Editing a minibinder against a halobacterial methyltransferase

The starting design is a 72-residue minibinder set against a class I SAM-dependent methyltransferase from Halobacteria. Nothing here is measured in a lab: the structures are computed, and each effect is judged from the predicted interface.

Target sequence: MSRQDEVAHPLVAAVYDWVVPERFLFARHRQYLASGLSGRVLDVGAGTGATFPHLARNGDGCEVHAIEPDPYMRKRASQKAADAGLEVHLRGDRAESLPYVDDAFDAVLSSLVFCTIGDPDAALAEVARVLRPGGELRFLEHVRADGWRASGQELLNPVWNRLAGGCNLERETVERFVCHPDLEVLEIERLEAGIFPAEPIVRGRLRRREGSCVSE

Starting binder: MSHGKMSIELSFTKEFYEKSKDFLYKNKDLILKVEEDDDFYYVYVNLNPLLDPEIFKRIVNLFKRVEELVDQ

Folding the sequences together gives this model.
Amino acid sequence: MSRQDEVAHPLVAAVYDWVVPERFLFARHRQYLASGLSGRVLDVGAGTGATFPHLARNGDGCEVHAIEPDPYMRKRASQKAADAGLEVHLRGDRAESLPYVDDAFDAVLSSLVFCTIGDPDAALAEVARVLRPGGELRFLEHVRADGWRASGQELLNPVWNRLAGGCNLERETVERFVCHPDLEVLEIERLEAGIFPAEPIVRGRLRRREGSCVSE
Amino acid sequence: MSHGKMSIELSFTKEFYEKSKDFLYKNKDLILKVEEDDDFYYVYVNLNPLLDPEIFKRIVNLFKRVEELVDQ
């Protein structure tokens, strides 16, 4: 009996990662990213285009741009856009060097991509640059379940400020977003989504500040 | 600790949930809970009984059937 219990967890997770239908994962949170948008929208790290069906619901008032450096993923994303009836201006550039001018977008979406980016500080600086003042970054990203949960339970009250300086913060995309000088947190929420408890998810909205302001 | 239940959350639109109700009911012993907000139902599938080959097969078939309902 106990031998079966000991083996089940890691083998079970591996098998289910293999068969789980991705389109049913994070749908509420992809809709959170995509809903109610108008104007020019950039999907950073589009992957296979999982967010595109949700963006299609905004209708003609939304001009969608996306980047995905992997040509295999880009091919699938292009097919997904066509299936959704959505015109997407899809490019192969990297998030660390976006091929857009300053203040080009009303919104930027980041869905499960920052953990794969080589220079996330450069990518976040580019996101802030291409967002117009007052524009929104909306994100859905992983946090480490075991480290974050343990830290949150024991450190919430007495050492909250030290959380920002720990080793785990270099691996925490959310801390990078919260600390960025050009972005203001509008909301942030931890979720019990995906394969729980292995990989909890955070979603949120940040606003590009109305400039550093030369009026002072 | 990780000795609790292992599960996966599936997000169904209201429309898809209505399509899948009969199927979910037939497999209600594999469903831990269903939560709802204004836009979605969240169906939690029990992954813990995986060393029983018959229940494992049912869980895999559950995921396959969910995919099939999307294509209709």

The binder's first strand makes backbone hydrogen bonds to target Phe24 and Phe196. Its second helix covers a largely hydrophobic target stretch from Val15 to Phe24, and its third strand meets target Ala27, Arg28 and Gln31. Each candidate edits the reference, meaning the best binder so far.

1. The edits are p.Phe40Ser, p.Tyr42His, p.Asn48Arg and p.Phe63Trp. Binder Phe40 touches target Ala27 and Gln31, Tyr42 touches target Arg28, and Phe63 covers target Tyr16, Val19, Val20 and Pro21. Predicted affinity falls. The binder cannot be placed reliably, so its new contacts are unknown; lost aromatic packing or crowding by tryptophan could contribute.

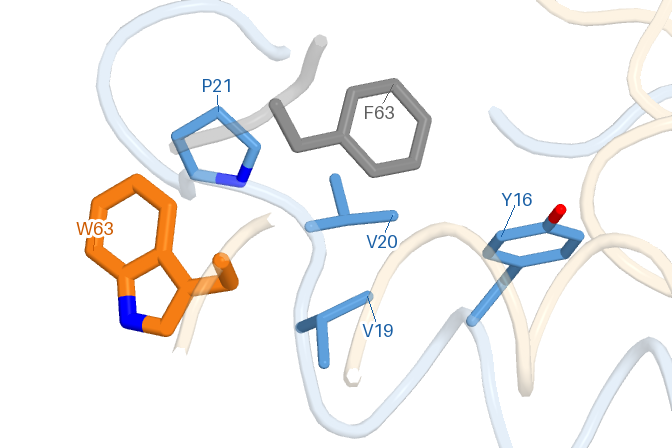
The p.Phe63Trp edit is overlaid on the reference pose, with the old side chain gray, the new one orange, and target Tyr16, Val19, Val20 and Pro21 blue. Throughout, dashed lines are the polar contacts of just the one model drawn; the text counts only contacts that most of the models share.

2. This candidate combines p.Glu9Asp, p.Ser11Thr and p.Ile59Val. Binder Glu9 forms a salt bridge with target Arg28, Ser11 pairs backbones with target Phe24, and Ile59 meets target Tyr16. Computed binding goes down. No dependable pose emerges. Aspartate keeps the charge but may be too short to reach the arginine.

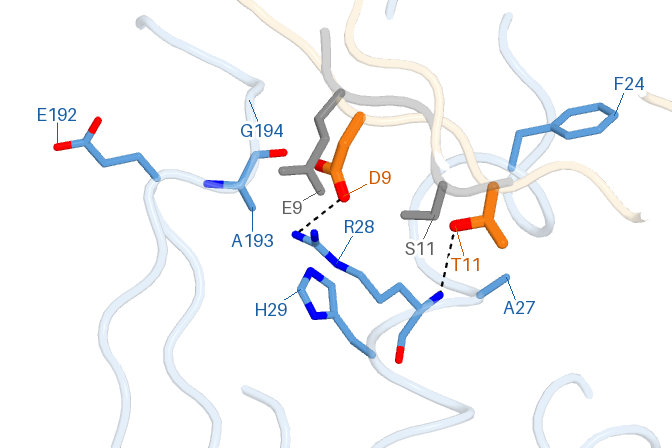
The edits p.Ser11Thr and p.Glu9Asp appear with target Phe24, Ala27, Arg28 and Gly194.

3. Next come p.Phe63Leu, p.Val66Gly and p.Asp71Leu. Binder Phe63 covers the hydrophobic stretch, Val66 rests on target Phe24, and Asp71 grazes target Arg23. The candidate is less likely to bind, by the model. Its placement is uncertain, but glycine removes a packing side chain and may also loosen the helix.

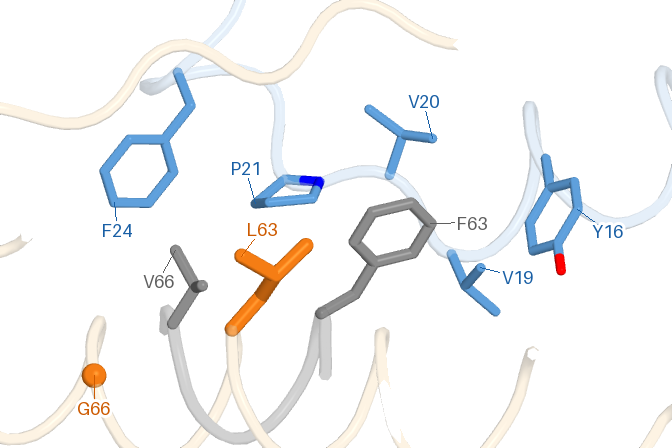
Overlaid on the reference pose, p.Phe63Leu and p.Val66Gly appear with target Tyr16, Val19, Val20, Pro21 and Phe24.

4. Here the edits are p.Ile8Val, p.Tyr44Gln and p.Ile59Gly. Binder Ile8 lies against target Val20 and Leu25, Tyr44 brushes target Arg28 and Glu192, and Ile59 meets target Tyr16. The set is predicted to weaken binding. Without a trustworthy pose, helix destabilization by glycine is only a guess.

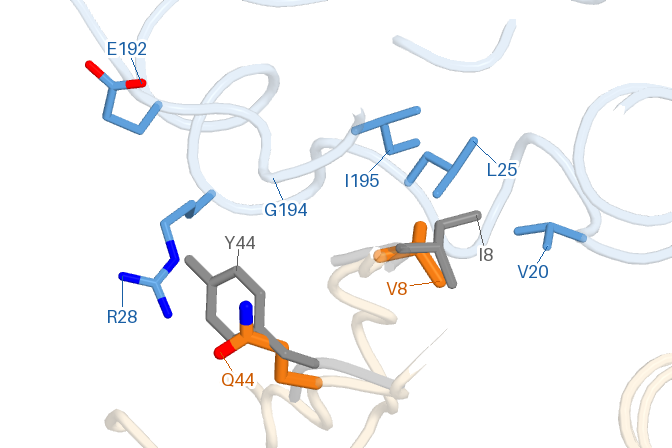
Target Val20, Leu25, Arg28 and Glu192 are drawn around p.Ile8Val and p.Tyr44Gln.

5. The candidate carries p.Glu9Asn, p.Leu51Asn and p.Phe63Asp. Binder Glu9 pairs with target Arg28, Leu51 has no regular partner, and Phe63 covers the hydrophobic stretch. Predicted affinity falls. The pose is unresolved, though removing a salt bridge and putting charge against nonpolar residues are both plausible costs.

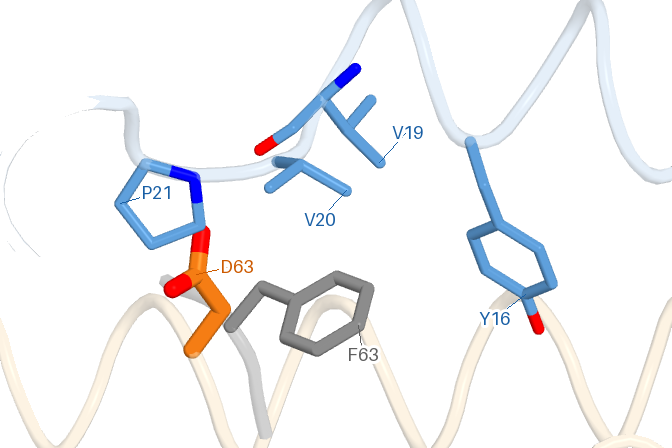
The p.Phe63Asp edit is superimposed on the reference pose beside target Tyr16, Val19, Val20 and Pro21.

6. Now p.Ile8Leu joins p.Phe56Lys and p.Ile59Arg. Binder Ile8 touches target Val20 and Leu25, while binder Phe56 and Ile59 share target Tyr16. The modelled interface deteriorates. No clear arrangement results, perhaps because lysine and arginine are costly to bury against a hydrophobic surface.

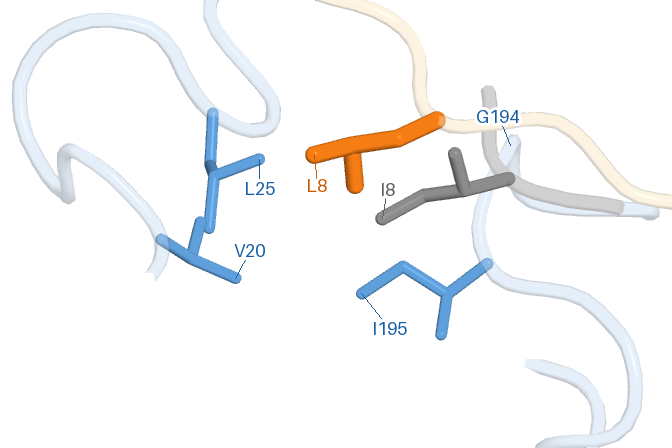
Target Val20, Leu25, Gly194 and Ile195 surround p.Ile8Leu.

7. The edits are p.Leu51Phe, p.Val66Leu and p.Val70Ala. Binder Val66 and Val70 both touch target Phe24, the latter also meeting target Arg23; binder Leu51 lacks a regular partner. Predicted affinity rises, and this becomes the reference. Binder Leu66 and Ala70 keep the same partners, Phe51 finds no consistent one, and Leu47 leaves target Tyr16. The contacts do not explain the gain, though redistributed bulk may fit target Phe24 better.

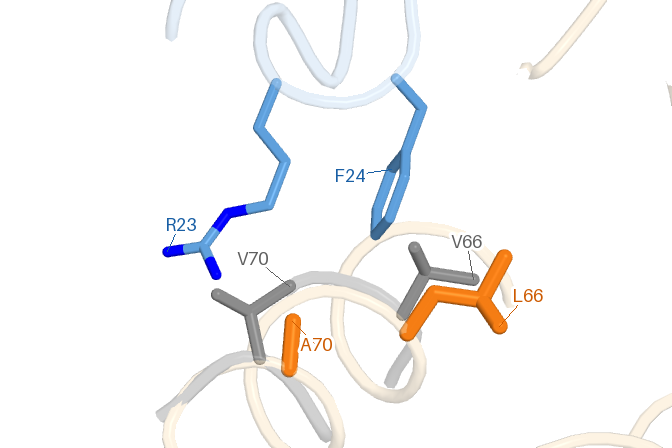
The edits p.Val70Ala and p.Val66Leu appear with target Arg23 and Phe24, the old binder overlaid on the new pose.

8. This candidate combines p.Lys5Glu, p.Thr13Tyr and p.Glu15Asp. Binder Thr13 only grazes target Arg57, and the other two make no lasting contact. Computed binding goes up sharply, and all three edits carry forward. Binder Tyr13 lies against target Gln31, His54 and Arg57, hydrogen bonding to the histidine, and binder Asp15 forms a salt bridge with target Arg57. Engaging this polar patch probably drives the gain, although no edit is tested alone.

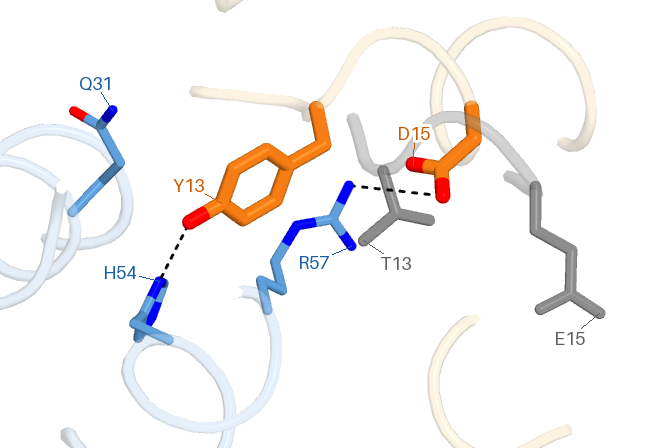
Target Gln31, His54 and Arg57 are drawn with p.Thr13Tyr and p.Glu15Asp.

9. Next come p.Met1Ser, p.Phe40Asp, p.Phe51Thr and p.Phe63Met. In the current reference, binder Phe40 covers target Ala27, Arg28 and Gln31, Phe51 reaches target Ala8, and Phe63 meets target Val19 and Pro21. By the model, this candidate is far less likely to bind. It has no settled pose, plausibly because so much aromatic surface disappears at once.

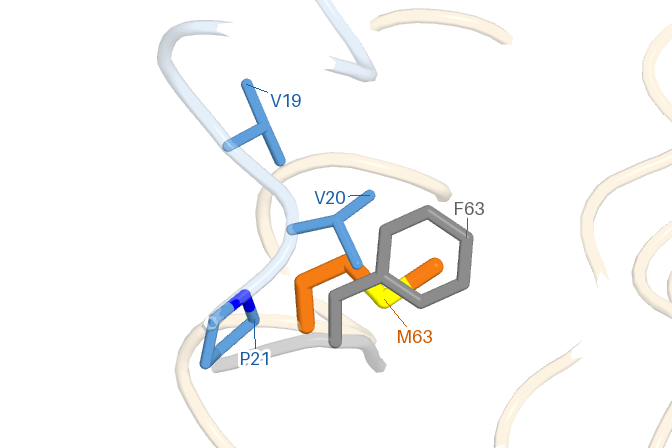
The p.Phe63Met edit appears beside target Val19, Val20 and Pro21.

10. Here the edits are p.Ser7His, p.Phe23Leu, p.Asp39Glu and p.Lys57Ile. Binder Ser7 brushes the target's Gly194 to Phe196 loop and Asp39 brushes target Gln31; the others have no regular partners. The modelled interface improves, making this the reference. Binder His7 rests on target Phe196 with a backbone hydrogen bond, and Glu39 hydrogen bonds to target Gln31. The added ring and longer acid may each supply reach that was missing.

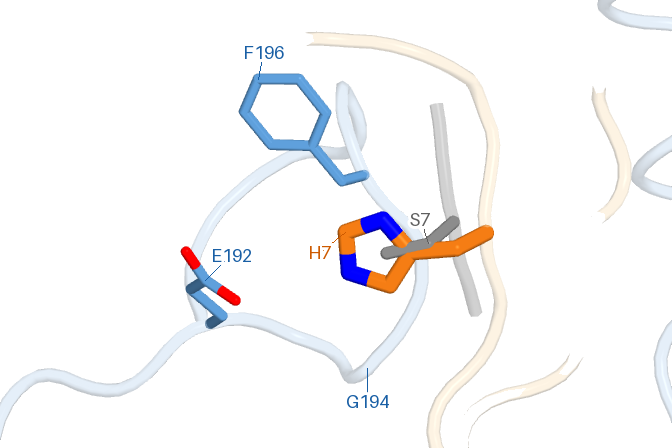
Target Glu192, Gly194 and Phe196 accompany p.Ser7His.

11. The candidate carries p.Phe40Tyr, p.Tyr42Asn and p.Phe63Leu. Binder Phe40 and Tyr42 both lean on target Arg28, and Phe63 on target Val19 and Pro21. Predicted affinity falls steeply. Binder Tyr40 only skims target Gln31 and Asn42 only skims target Arg28, while Leu63 meets target Val20 and Pro21. Lost packing along the third strand is a likely contributor.

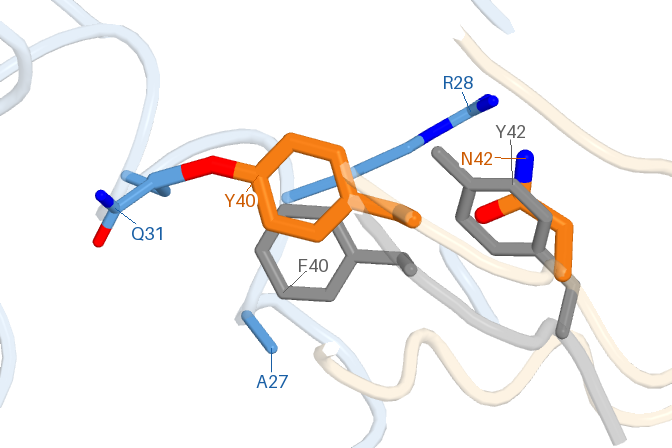
The edits p.Phe40Tyr and p.Tyr42Asn appear with target Ala27, Arg28 and Gln31.

12. Now p.Ile8Val joins p.Tyr42Arg and p.Leu66Lys. Binder Ile8 contacts target Val20, Leu25 and Ile195, Tyr42 contacts target Arg28, and Leu66 contacts target Phe24. The combination is predicted to weaken binding greatly. The pose is unreliable, but the new arginine may repel target Arg28, and lysine may suit the nonpolar site poorly.

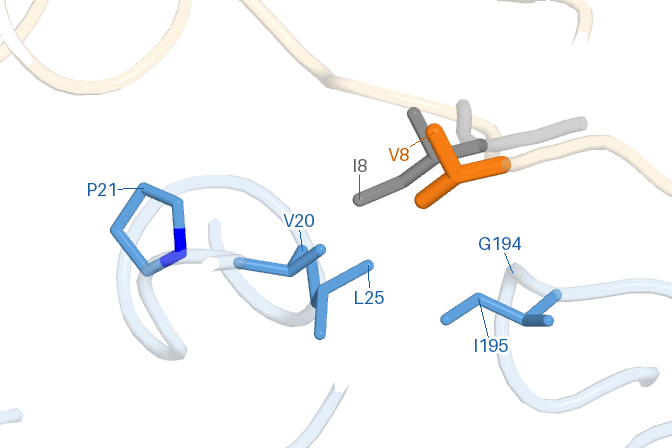
Target Val20, Pro21, Leu25 and Ile195 surround p.Ile8Val.

13. The edits are p.Glu9Val, p.Leu10Lys, p.Leu50Ile and p.Phe63Leu. Binder Glu9 engages target Arg28 and Gly194, Leu10 touches target Pro21 and Phe24, Leu50 meets target Val15, and Phe63 covers target Val19 and Pro21. Computed binding goes down heavily. No credible placement remains; a lost salt bridge and a buried lysine are reasonable suspects.

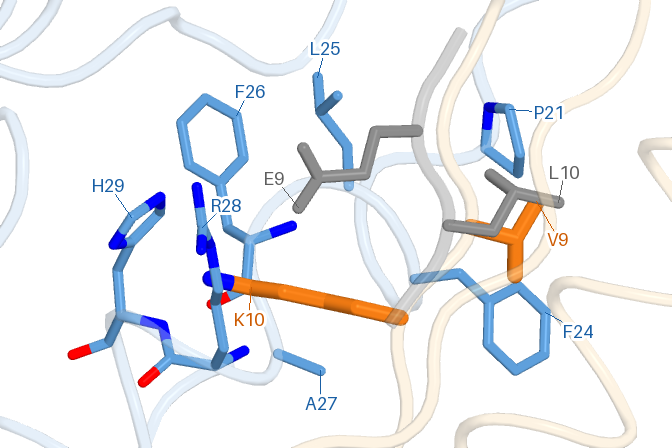
Overlaid on the reference pose, p.Glu9Val and p.Leu10Lys appear with target Pro21, Phe24, Leu25 and Arg28.

14. This candidate combines p.Ile8Phe, p.Glu9Trp and p.Phe63Tyr. Binder Ile8 and Phe63 sit on hydrophobic target residues, while Glu9 pairs with target Arg28. The modelled interface deteriorates. Binder Phe8 contacts target Pro21, Leu25 and Ile195, and Tyr63 keeps its predecessor's partners. Binder Trp9 retains the backbone bond to target Gly194 but loses the salt bridge, which extra bulk apparently cannot replace.

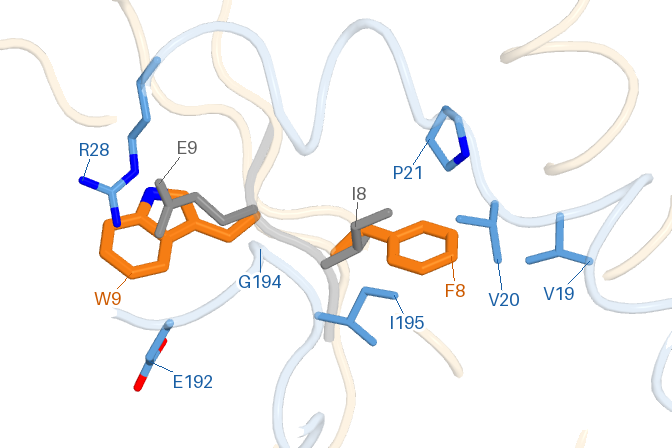
Target Pro21, Arg28, Glu192, Gly194 and Ile195 are drawn around p.Ile8Phe and p.Glu9Trp.

15. Next come p.Gly4Tyr, p.Glu5Met, p.Ile8Ala and p.Ile59Val. Binder Gly4 and Glu5 graze target Phe196, Ile8 contacts target Val20, Leu25 and Ile195, and Ile59 now just brushes target Val19. Predicted affinity is essentially unchanged, so the reference stays. Binder Ala8 keeps only target Val20, Val59 has no lasting contact, and Tyr4 reaches target His9. Either the isoleucines matter little here or new contacts compensate, a caution against blaming them for earlier losses.

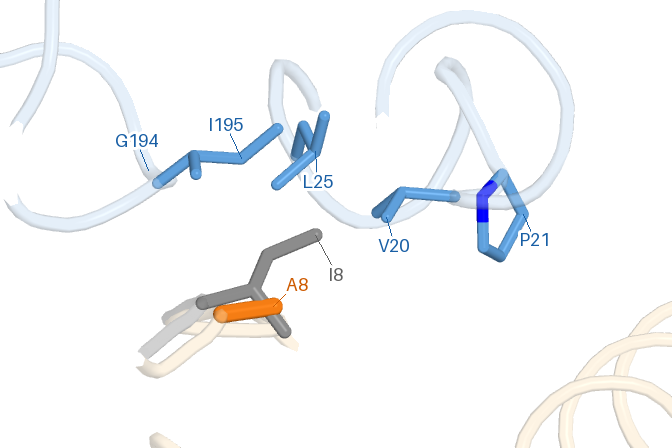
The p.Ile8Ala edit appears with target Val20, Pro21, Leu25 and Ile195.

16. Here the edits are p.Glu5Leu, p.Tyr13Glu, p.Glu39Ser and p.Leu66Trp. Binder Glu5 grazes target Phe196, Tyr13 covers the polar patch, Glu39 bonds to target Gln31, and Leu66 touches target Phe24. Computed binding goes down. Binder Glu13 takes over Asp15's salt bridge to target Arg57, Ser39 disengages, and Trp66 stays on target Phe24. The relocated charge pair probably fails to repay the lost packing and hydrogen bonds.

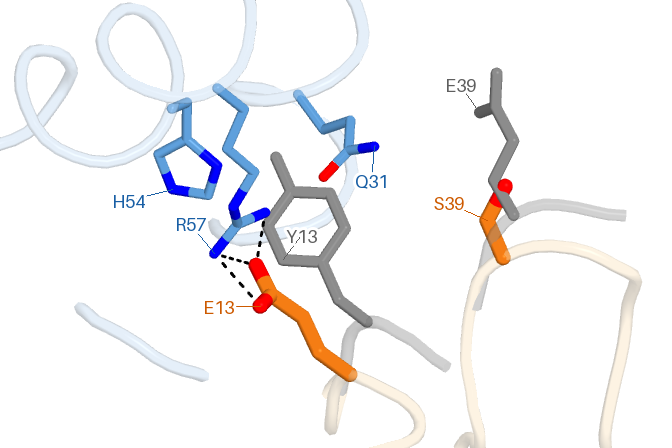
Target Gln31, His54 and Arg57 accompany p.Tyr13Glu and p.Glu39Ser.

The best design overall is candidate 10, which also carries the edits of candidates 7 and 8. Its interface is confidently modelled, and it is predicted to be far more likely to bind than the starting design.

Final binder: MSHGEMHIELSFYKDFYEKSKDLLYKNKDLILKVEEDDEFYYVYVNLNPLFDPEIFIRIVNLFKRLEELADQ

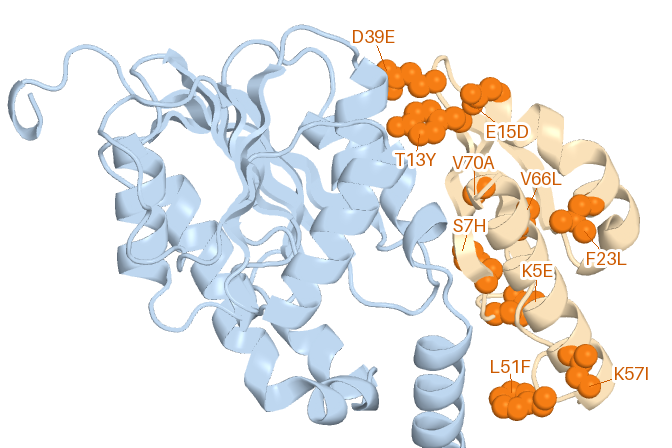
The whole final complex shows the target in pale blue and the binder in pale orange, with side chains that differ from the start as orange spheres.

The predictions favor a hydrophobic centre with polar partners around it, though grouped edits make each position's role an inference. At the centre, binder Leu10, Phe12, Phe16, Leu66 and Ala70 surround target Phe24, while binder Phe56 and Phe63 cover the neighbouring valines. Every candidate replacing Phe63 loses predicted affinity. The first strand anchors through backbone hydrogen bonds at binder positions 7, 9 and 11.

Around that centre, the model prefers binder Glu9, Phe40 and Tyr42 at target Arg28, and binder Tyr13, Asp15 and Glu39 at the patch of target Gln31, His54 and Arg57. Acids at binder positions 67 and 71 pair with target Arg23. Binder positions 8 and 59 may tolerate smaller nonpolar side chains. The predictions argue against charges on the hydrophobic face, glycine in the second helix, and replacing the aromatic rings or the glutamate that meet target Arg28.